# Fitting an antibody to a gamma-butyrobetaine hydroxylase-like domain

How can a binder cover greasy side chains without stranding the charges between them? That is the problem posed by this site on a gamma-butyrobetaine hydroxylase-like N-terminal domain-containing protein from Gemmatimonadota. Its helices and loops mix leucines, prolines and a phenylalanine with arginines and acidic residues, which pay a price if buried without partners.

The target sequence: MTESRIPKQIHRGERYIEITWDDDHKGRYSARELRLRCPCARCRDEMTGLPLLDPDTVPDDISPLKVSLVGSYAIRIDWNDGHSTGIYTYDFLHAICPCEECSKESGERGAGSRPLPS

The starting antibody Fv: VH: QVQLVQSGGGVVQPRRSLRLSCAASGFTRRLAAMHWVRQAPGKGLEWVAVINIFGDNTYYADSVKGRFTVSRDNSKNTLYLQMNSLRAEDTSVYYCARDRGAGGPGGPGADGLETWGQGTLVTVSS VL: QPVLTQPPSASGSPGQRVTISCSGSSSNSKILGVNWYQQLPGTAPKLLIYSNKRRPSGVPDRFSGSKSGTSASLAISGLQSEDEAVYYCAATDVSRKIPVVFGGGTKLTVL

Computed backbone of the complex, before any changes:
Amino acid sequence: MTESRIPKQIHRGERYIEITWDDDHKGRYSARELRLRCPCARCRDEMTGLPLLDPDTVPDDISPLKVSLVGSYAIRIDWNDGHSTGIYTYDFLHAICPCEECSKESGERGAGSRPLPS
Amino acid sequence: QVQLVQSGGGVVQPRRSLRLSCAASGFTRRLAAMHWVRQAPGKGLEWVAVINIFGDNTYYADSVKGRFTVSRDNSKNTLYLQMNSLRAEDTSVYYCARDRGAGGPGGPGADGLETWGQGTLVTVSS
Amino acid sequence: QPVLTQPPSASGSPGQRVTISCSGSSSNSKILGVNWYQQLPGTAPKLLIYSNKRRPSGVPDRFSGSKSGTSASLAISGLQSEDEAVYYCAATDVSRKIPVVFGGGTKLTVL
Repeated sequence: MTESRIPKQIHRGERYIEITWDDDHKGRYSARELRLRCPCARCRDEMTGLPLLDPDTVPDDISPLKVSLVGSYAIRIDWNDGHSTGIYTYDFLHAICPCEECSKESGERGAGSRPLPS
Repeated sequence: QVQLVQSGGGVVQPRRSLRLSCAASGFTRRLAAMHWVRQAPGKGLEWVAVINIFGDNTYYADSVKGRFTVSRDNSKNTLYLQMNSLRAEDTSVYYCARDRGAGGPGGPGADGLETWGQGTLVTVSS
Repeated sequence: QPVLTQPPSASGSPGQRVTISCSGSSSNSKILGVNWYQQLPGTAPKLLIYSNKRRPSGVPDRFSGSKSGTSASLAISGLQSEDEAVYYCAATDVSRKIPVVFGGGTKLTVL
């Protein structure tokens, strides 16, 4: 992690959360991706970080019902599947920001899906 | 599109050391957990190590624990594997791989290895 | 002893459908998030299926994955000669705390 950022704005959508960071770039985080990456001890082994969550148990229509601030460093998300124990730090959210600029390469695009020239 | 370019392989004697590098081509700010996976000649895939997006949690296969160290430099988008006390059974093609997810904040990911390096051969022989 | 068991080989003719199984042992009651990889001769593995059944962008929909209990399957419909490869399943072994365990691989031959 090379930089810490804090959000200027957090917008809760039906299937996403969008964060505007203090450097003005925006990340739109898929609800399903965030739910699958819930950091709590029910979803990830505390010692190893290994996923304990079966992806099939997360509904395709998973939705964030509520976003709550946790101190000055994180958010908690209440999900429509009843799960509410994950604390997502701003450092984590910024490190995995899915925006086009964070995914963009000089002269190339995408993360891992582009065919190699042959 | 992120491409992973590996370097540092070669032929080395037993009990010696070797450092592998895996650099993301281009520029990307999105971090992911990173893995090392190896494949002995004519054999299947064997997971070796993982490091989380912050670089502060690492996990190793029992076969390499205590001898190998994974590290990353996020400012250079580069992953490293320091291999010490090498043995003949470490002979393999070593792949670096980028996890499609980041895992939890304190731990490594395991959500699918979406991008793989080209592989580098390490041969341990006298 | 392997956590994930695959048949060592499979075969099919062009245009046919082939399935490749991947089974966890009963002592490993928890396999989470099955992934499938294709390894063409002389190349790095490629992710075909993640999270049991999801396809990455660029993977044709003739590749599909499913999971039921401790068993998973990769199906390849409309088999093509370029599908000749080794296919690996992978999952997290929660009981042994191993992030990624690969099956032994299935060599698919296209006749």

Every structure and binding outcome here is computed rather than measured. H: and L: mark the antibody's heavy and light chains, and unprefixed residues belong to the target. Numbering runs sequentially along each chain. Each step mutates the current lead, meaning the best design so far.

## Step 1: H:Gly26 and H:Leu31

What happens to predicted binding with H:Gly26 to Thr and H:Leu31 to Val is that it goes down. In the starting design, these CDR-H1 residues have different jobs: H:Gly26 grazes Glu105 and Ser106, while H:Leu31 rests against Ala95 and shares a backbone hydrogen bond with it. The variant cannot be placed reliably on the target, so its contacts offer no explanation. Both mutations are dropped.

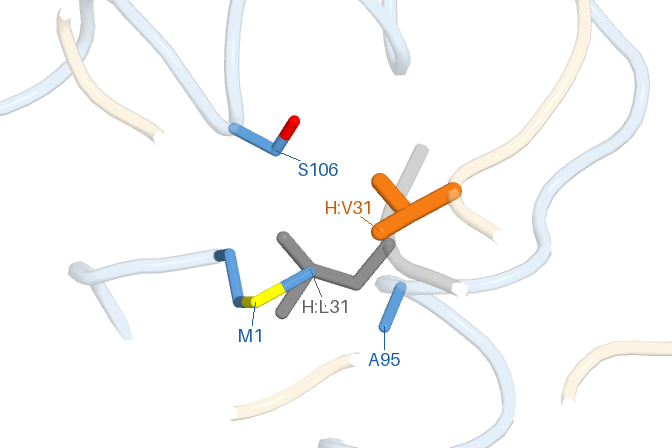
H:Leu31 to Val near Met1, Ala95 and Ser106, with the old side chain gray, the new one orange and target residues blue. Dashes in these pictures mark polar contacts in a single prediction; a bond that most other predictions lack is treated as absent in the text.

## Step 2: H:Gly26 and H:Ile53

The variant with H:Gly26 to Tyr and H:Ile53 to Met is predicted to be on par with the current lead. The tyrosine lies against Glu105 and Ser106. In CDR-H2, the methionine keeps isoleucine's contact with Phe92 and also reaches Ala95 and Ile96. Broader contact brings no evident benefit, and the lead stands.

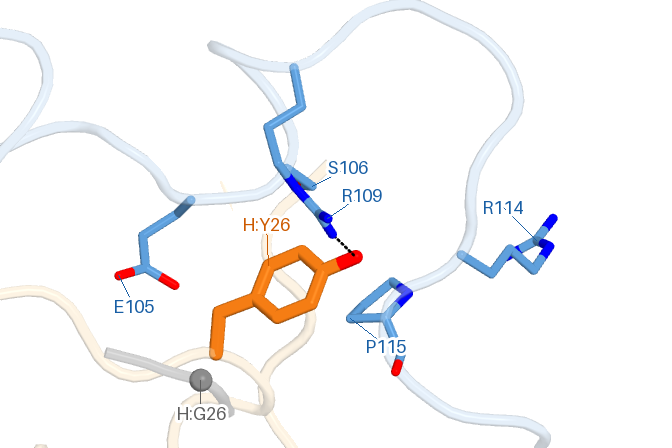
H:Gly26 to Tyr, with Glu105 and Ser106.

## Step 3: H:Thr28 and H:Ala102

We try H:Thr28 to Arg with H:Ala102 to Gly, and modelled binding rises. Arginine trades threonine's hydrogen bond to the Cys102 backbone for contact with Lys104. In CDR-H3, glycine gives up alanine's contact with Ile96, while the backbones of H:Gly101 and H:Pro108 gain hydrogen bonds to Arg37 and Arg44. Added flexibility may let the loop settle, though the pair shares the credit. Both mutations carry forward.

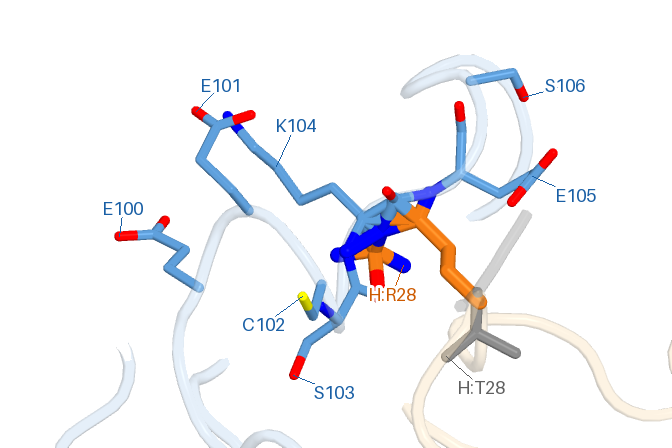
H:Thr28 to Arg, with Cys102, Ser103 and Lys104.

## Step 4: H:Gly107 and L:Ile98

For H:Gly107 to Ser and L:Ile98 to Pro, predicted binding deteriorates relative to the current lead. Where glycine only skims Arg44 and Gly49, serine hydrogen-bonds to the former and meets the latter. In CDR-L3, proline loses isoleucine's faint touch on Leu50, and neighbouring L:Lys97 lets go of Leu50 too. Restricting either loop's backbone might outweigh the new bond. Neither mutation is kept.

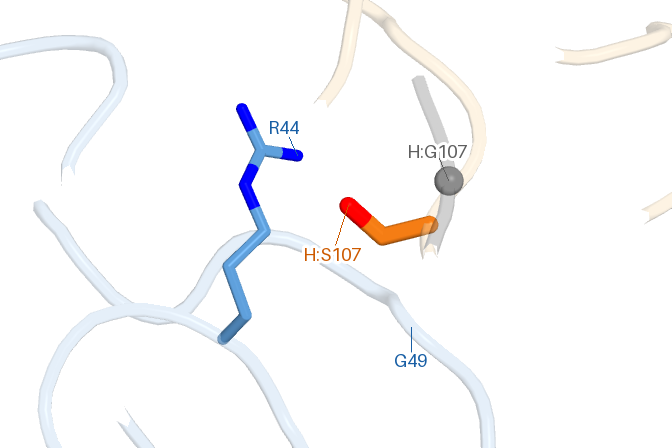
H:Gly107 to Ser, with Arg44 and Gly49.

## Step 5: L:Thr92

With L:Thr92 to Leu, predicted binding goes up. Both side chains sit against Pro51, but leucine is wholly nonpolar and plausibly suits the greasy Leu50–Pro51 stretch better than a hydroxyl does. The effect may also be indirect: H:Arg29 gains a salt bridge to Asp23, the H:Gly103 backbone bonds to Arg37, and H:Pro105 meets Arg44. This variant becomes the current lead.

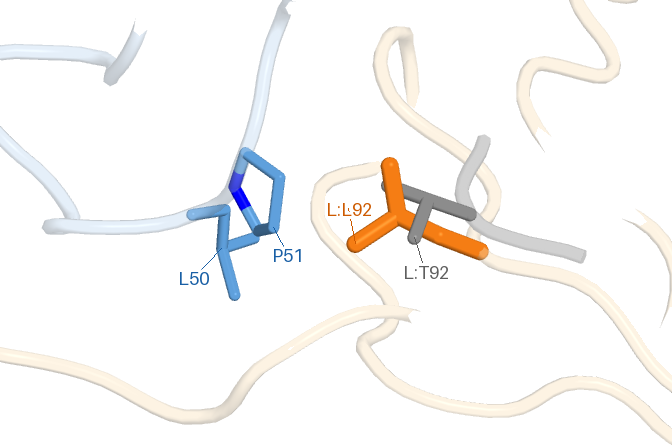
L:Thr92 to Leu, with Leu50 and Pro51.

## Step 6: H:Gly101 and L:Tyr50

The variant with H:Gly101 to Ser and L:Tyr50 to Ser is predicted to bind more loosely than the current lead. Glycine lies lightly against Arg37 and Ile96, whereas serine makes a backbone hydrogen bond to Arg37. The salt bridge to Glu33 passes from H:Arg100 to H:Arg30, and the one to Asp23 disappears. Framework position L:50 has no consistent target contact either way, but could support nearby loops. Both mutations are discarded.

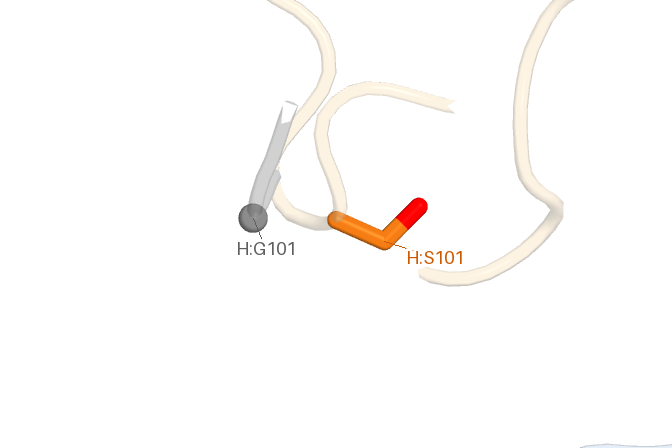
H:Gly101 to Ser, with the old binder laid onto the new pose and no target residue close enough to draw.

## Step 7: H:Ile53 and H:Gly104

We try H:Ile53 to Leu with H:Gly104 to Asp, and modelled binding drops sharply. Leucine preserves the Phe92 contact, and aspartate turns glycine's glancing approach to Arg44 into a salt bridge. However, H:Gly103 loses its bond to Arg37, and H:Pro105 leaves Pro39 and Arg44. The ion pair may come at the cost of the loop's fit. The lead is unchanged.

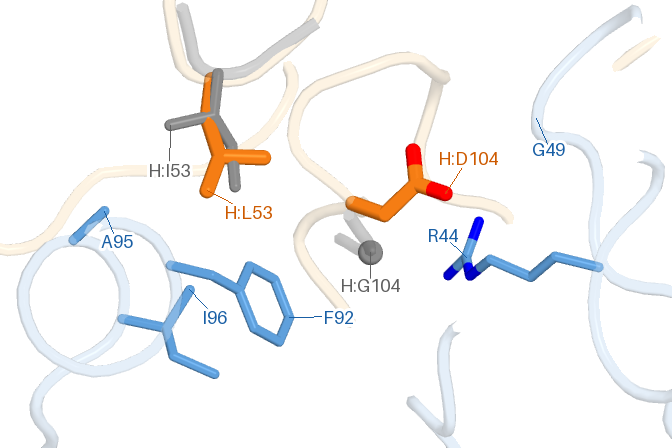
H:Gly104 to Asp and H:Ile53 to Leu, with Arg44 and Phe92.

## Step 8: H:Gly101

For H:Gly101 to Leu, predicted binding deteriorates. Leucine makes fuller contact than glycine, leaning on Leu36 and Arg37 and bonding to Arg37 through its backbone. Yet H:Arg100 and H:Gly103 both lose their backbone bonds to that arginine. Together with step 6, this suggests that a side chain here disturbs the surrounding polar network. Glycine stays.

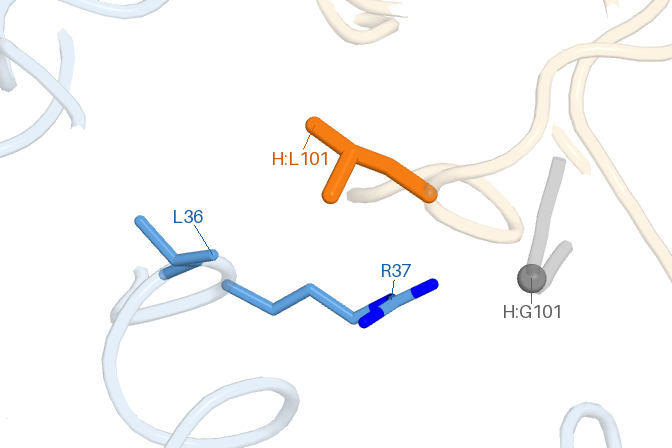
H:Gly101 to Leu, with Leu36 and Arg37.

## Step 9: H:Thr58 and H:Gly106

With H:Thr58 to Ser and H:Gly106 to Asn, predicted binding stays put. Position H:58 remains out of regular contact, and asparagine, like glycine, only brushes Thr48 and Gly49. H:Arg100 loses its links to Glu33 and Arg37 without an evident penalty, a warning against explaining outcomes by any single bond. The lead is retained.

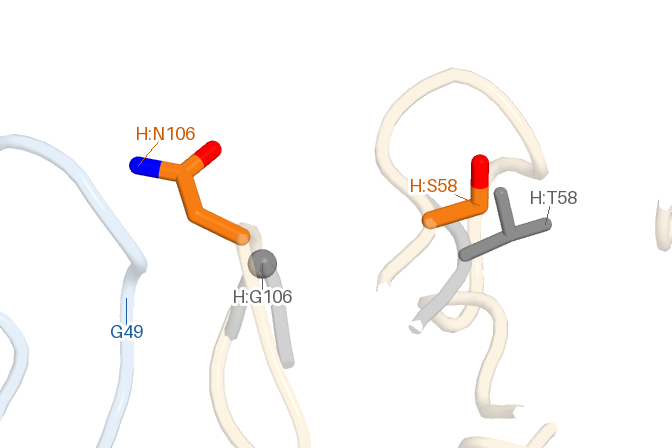
H:Gly106 to Asn and H:Thr58 to Ser, with Gly49.

## Step 10: H:Phe54

The H:Phe54 to Ile variant is predicted to bind more loosely than the current lead. The CDR-H2 phenylalanine covers Asp91, Phe92 and Ala95, whereas isoleucine holds none of them, and H:Leu31 also loses its packing against Ala95. This helix face seems to need the ring's reach and breadth, beyond simple hydrophobicity. Phenylalanine stays.

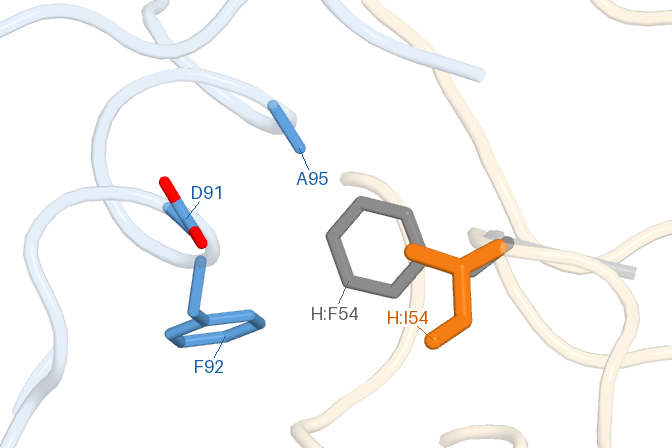
H:Phe54 to Ile, with Asp91, Phe92 and Ala95.

## Step 11: H:Tyr59 and H:Gly109

We try H:Tyr59 to Lys with H:Gly109 to Arg, and modelled binding falls steeply. Tyrosine rests on Thr48 and hydrogen-bonds to its backbone, while lysine scarcely reaches it. Arginine replaces glycine's light contact with Arg44 and Pro51 with a bond to the Leu36 backbone, but H:Gly103 loses Arg37 and H:Pro105 loses Pro39. Losing the ring or adding positive charge near the target's arginines could each be costly. Neither mutation survives.

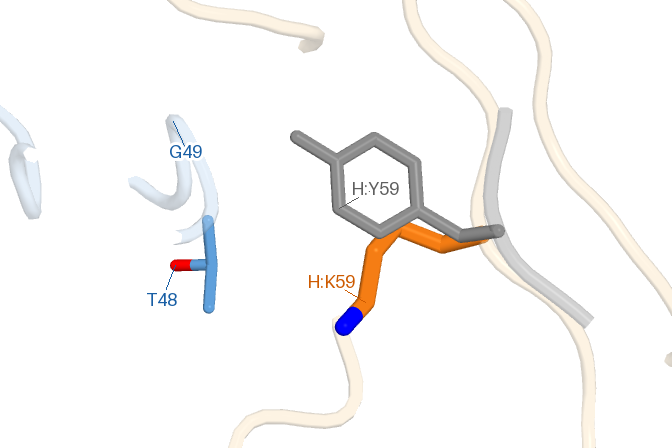
H:Tyr59 to Lys, with Thr48 and Gly49.

## Step 12: H:Pro105 and L:Gly33

For H:Pro105 to Tyr and L:Gly33 to Trp, predicted binding improves. Tyrosine keeps proline's contact with Phe92 but leaves Pro39 and Arg44. In CDR-L1, where glycine merely grazes Pro55, tryptophan nestles against Leu36, Pro51, Leu53 and Pro55 and hydrogen-bonds to the backbones of Pro51 and Leu53. Filling this nonpolar patch is an attractive explanation, but the pose shifts and neither mutation is tested alone. Both join the current lead.

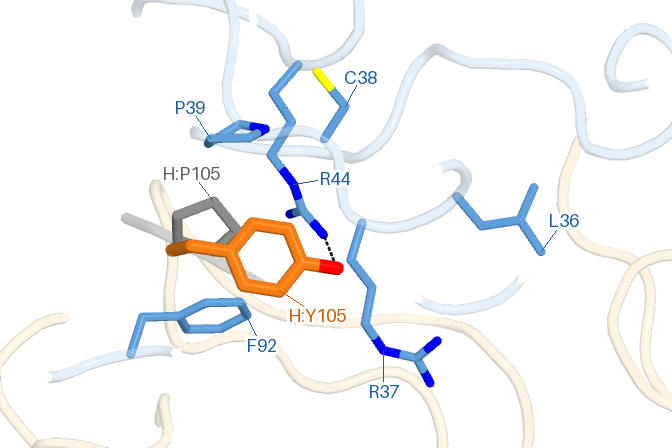
H:Pro105 to Tyr, with Pro39, Arg44 and Phe92.

## Step 13: H:Arg28

With H:Arg28 to Thr, predicted binding goes down. Arginine now lies against Ser103, and reverting to threonine exchanges that contact for the original hydrogen bond to the Cys102 backbone. This isolates one half of step 3 and supports arginine in the present background, perhaps because its long side chain fits the helix end better. Arginine stays.

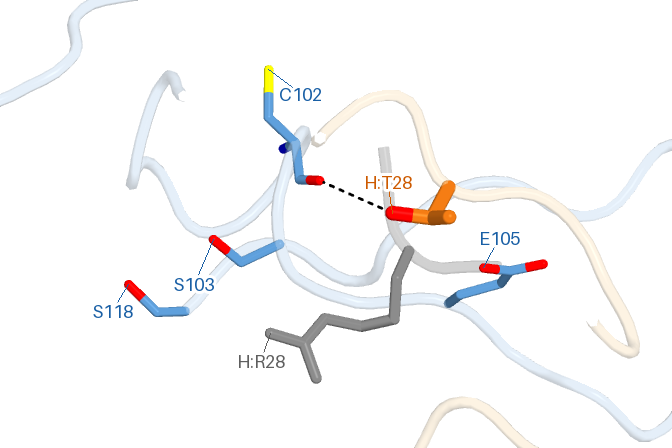
H:Arg28 to Thr, with Cys102 and Ser103.

## Step 14: H:Arg28 and H:Pro108

The variant with H:Arg28 to His and H:Pro108 to Ser is predicted to be looser than the current lead. Histidine only skims Cys102, Ser103 and Lys104. Serine, like proline, hovers over the Thr48–Pro51 stretch, but no longer touches Arg44. Weaker contact at H:28 would fit the previous step, although proline's rigidity may also matter. Both mutations are dropped.

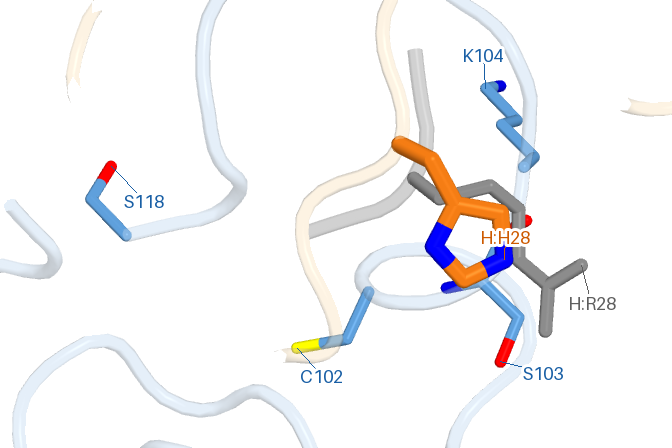
H:Arg28 to His, with Cys102, Ser103 and Lys104.

## Step 15: H:Arg28 and H:Gly102

We try H:Arg28 to Tyr with H:Gly102 to Leu, and modelled binding drops sharply. Tyrosine meets Ser106 instead of Ser103. Leucine presses against Glu33, Arg37 and Ile96, where glycine only brushes Arg37 and Arg44. The pose moves, H:Arg30 loses its bond to Ile96 and its contact with Cys97, and H:Leu31 loses packing against Ala95. Added bulk may be prying CDR-H1 out of place. The lead stands.

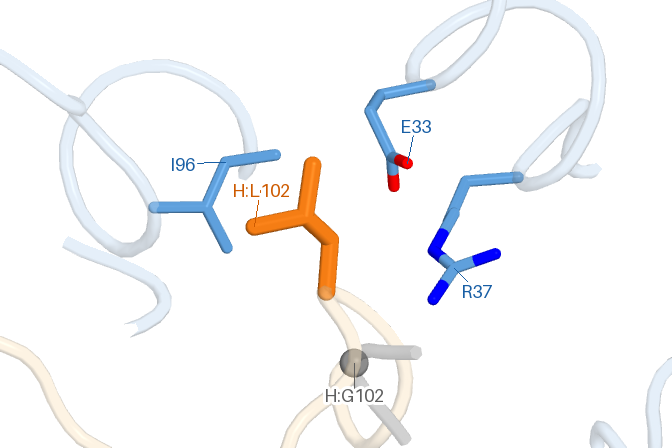
H:Gly102 to Leu, with Glu33, Arg37 and Ile96.

## Step 16: H:Arg30 and L:Lys97

For H:Arg30 to Tyr and L:Lys97 to Arg, predicted binding deteriorates greatly. H:Arg30 lies along Ile96 and Cys97 and bonds to the backbones of Ile96 and Cys102, whereas tyrosine keeps only faint contact. The light-chain arginine firms up lysine's loose approach, forming a salt bridge with Asp45 and resting on Thr48. The pose shifts, and the lost CDR-H1 anchor probably outweighs that gain. Neither mutation is kept.

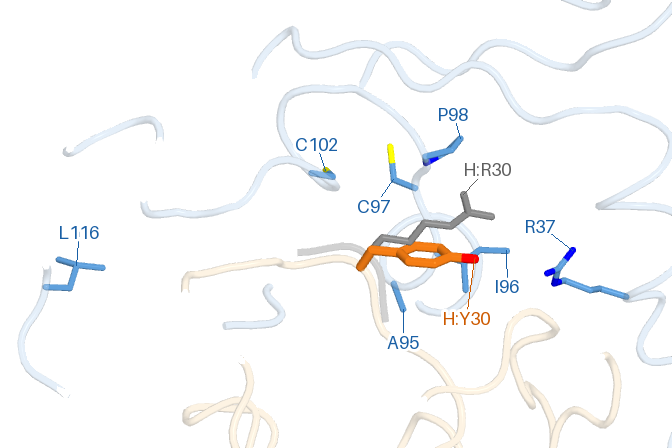
H:Arg30 to Tyr, with Ile96, Cys97 and Cys102.

## What this target wants

The best design comes from step 12 and carries H:Arg28, H:Gly102, H:Tyr105, L:Trp33 and L:Leu92. It is predicted to bind far better than the start, with a confidently modelled interface.

The final sequence: VH: QVQLVQSGGGVVQPRRSLRLSCAASGFRRRLAAMHWVRQAPGKGLEWVAVINIFGDNTYYADSVKGRFTVSRDNSKNTLYLQMNSLRAEDTSVYYCARDRGGGGYGGPGADGLETWGQGTLVTVSS VL: QPVLTQPPSASGSPGQRVTISCSGSSSNSKILWVNWYQQLPGTAPKLLIYSNKRRPSGVPDRFSGSKSGTSASLAISGLQSEDEAVYYCAALDVSRKIPVVFGGGTKLTVL

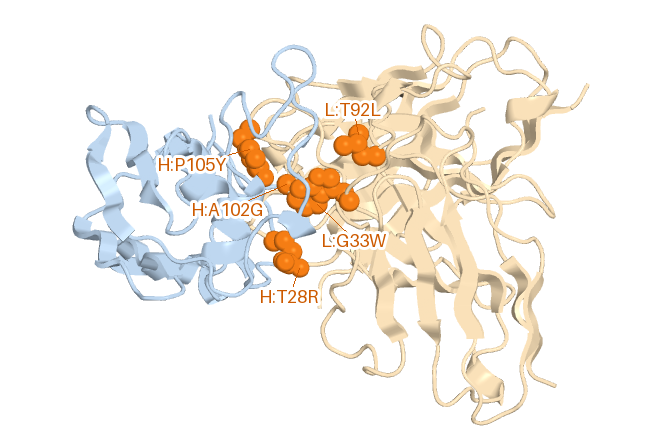
The whole final complex, with the target pale blue, the binder pale orange and side chains that differ from the start as orange spheres.

The predictions favor a CDR-H1 that follows the target backbone at Ala95, Ile96 and Cys102, with arginines at H:28 and H:30 and leucine at H:31. Beside it, they favor an aromatic ring at H:54 over Asp91 and Ala95, while H:Ile53 and H:Tyr105 cover Phe92.

On the light chain, they favor large nonpolar side chains against the Leu50–Pro55 stretch, notably L:Leu92 and L:Trp33. Polar partners border that patch throughout the final model, though none is tested directly: L:Asn52 bonds to Asp54 and Asp56, L:Lys67 pairs with Asp54, and L:Arg54 pairs with Asp60.

Near Arg37, the predictions favor glycine at H:101 and H:102, leaving room for backbone hydrogen bonds. They argue against bulk there, and against pursuing a new salt bridge at the expense of the existing fit.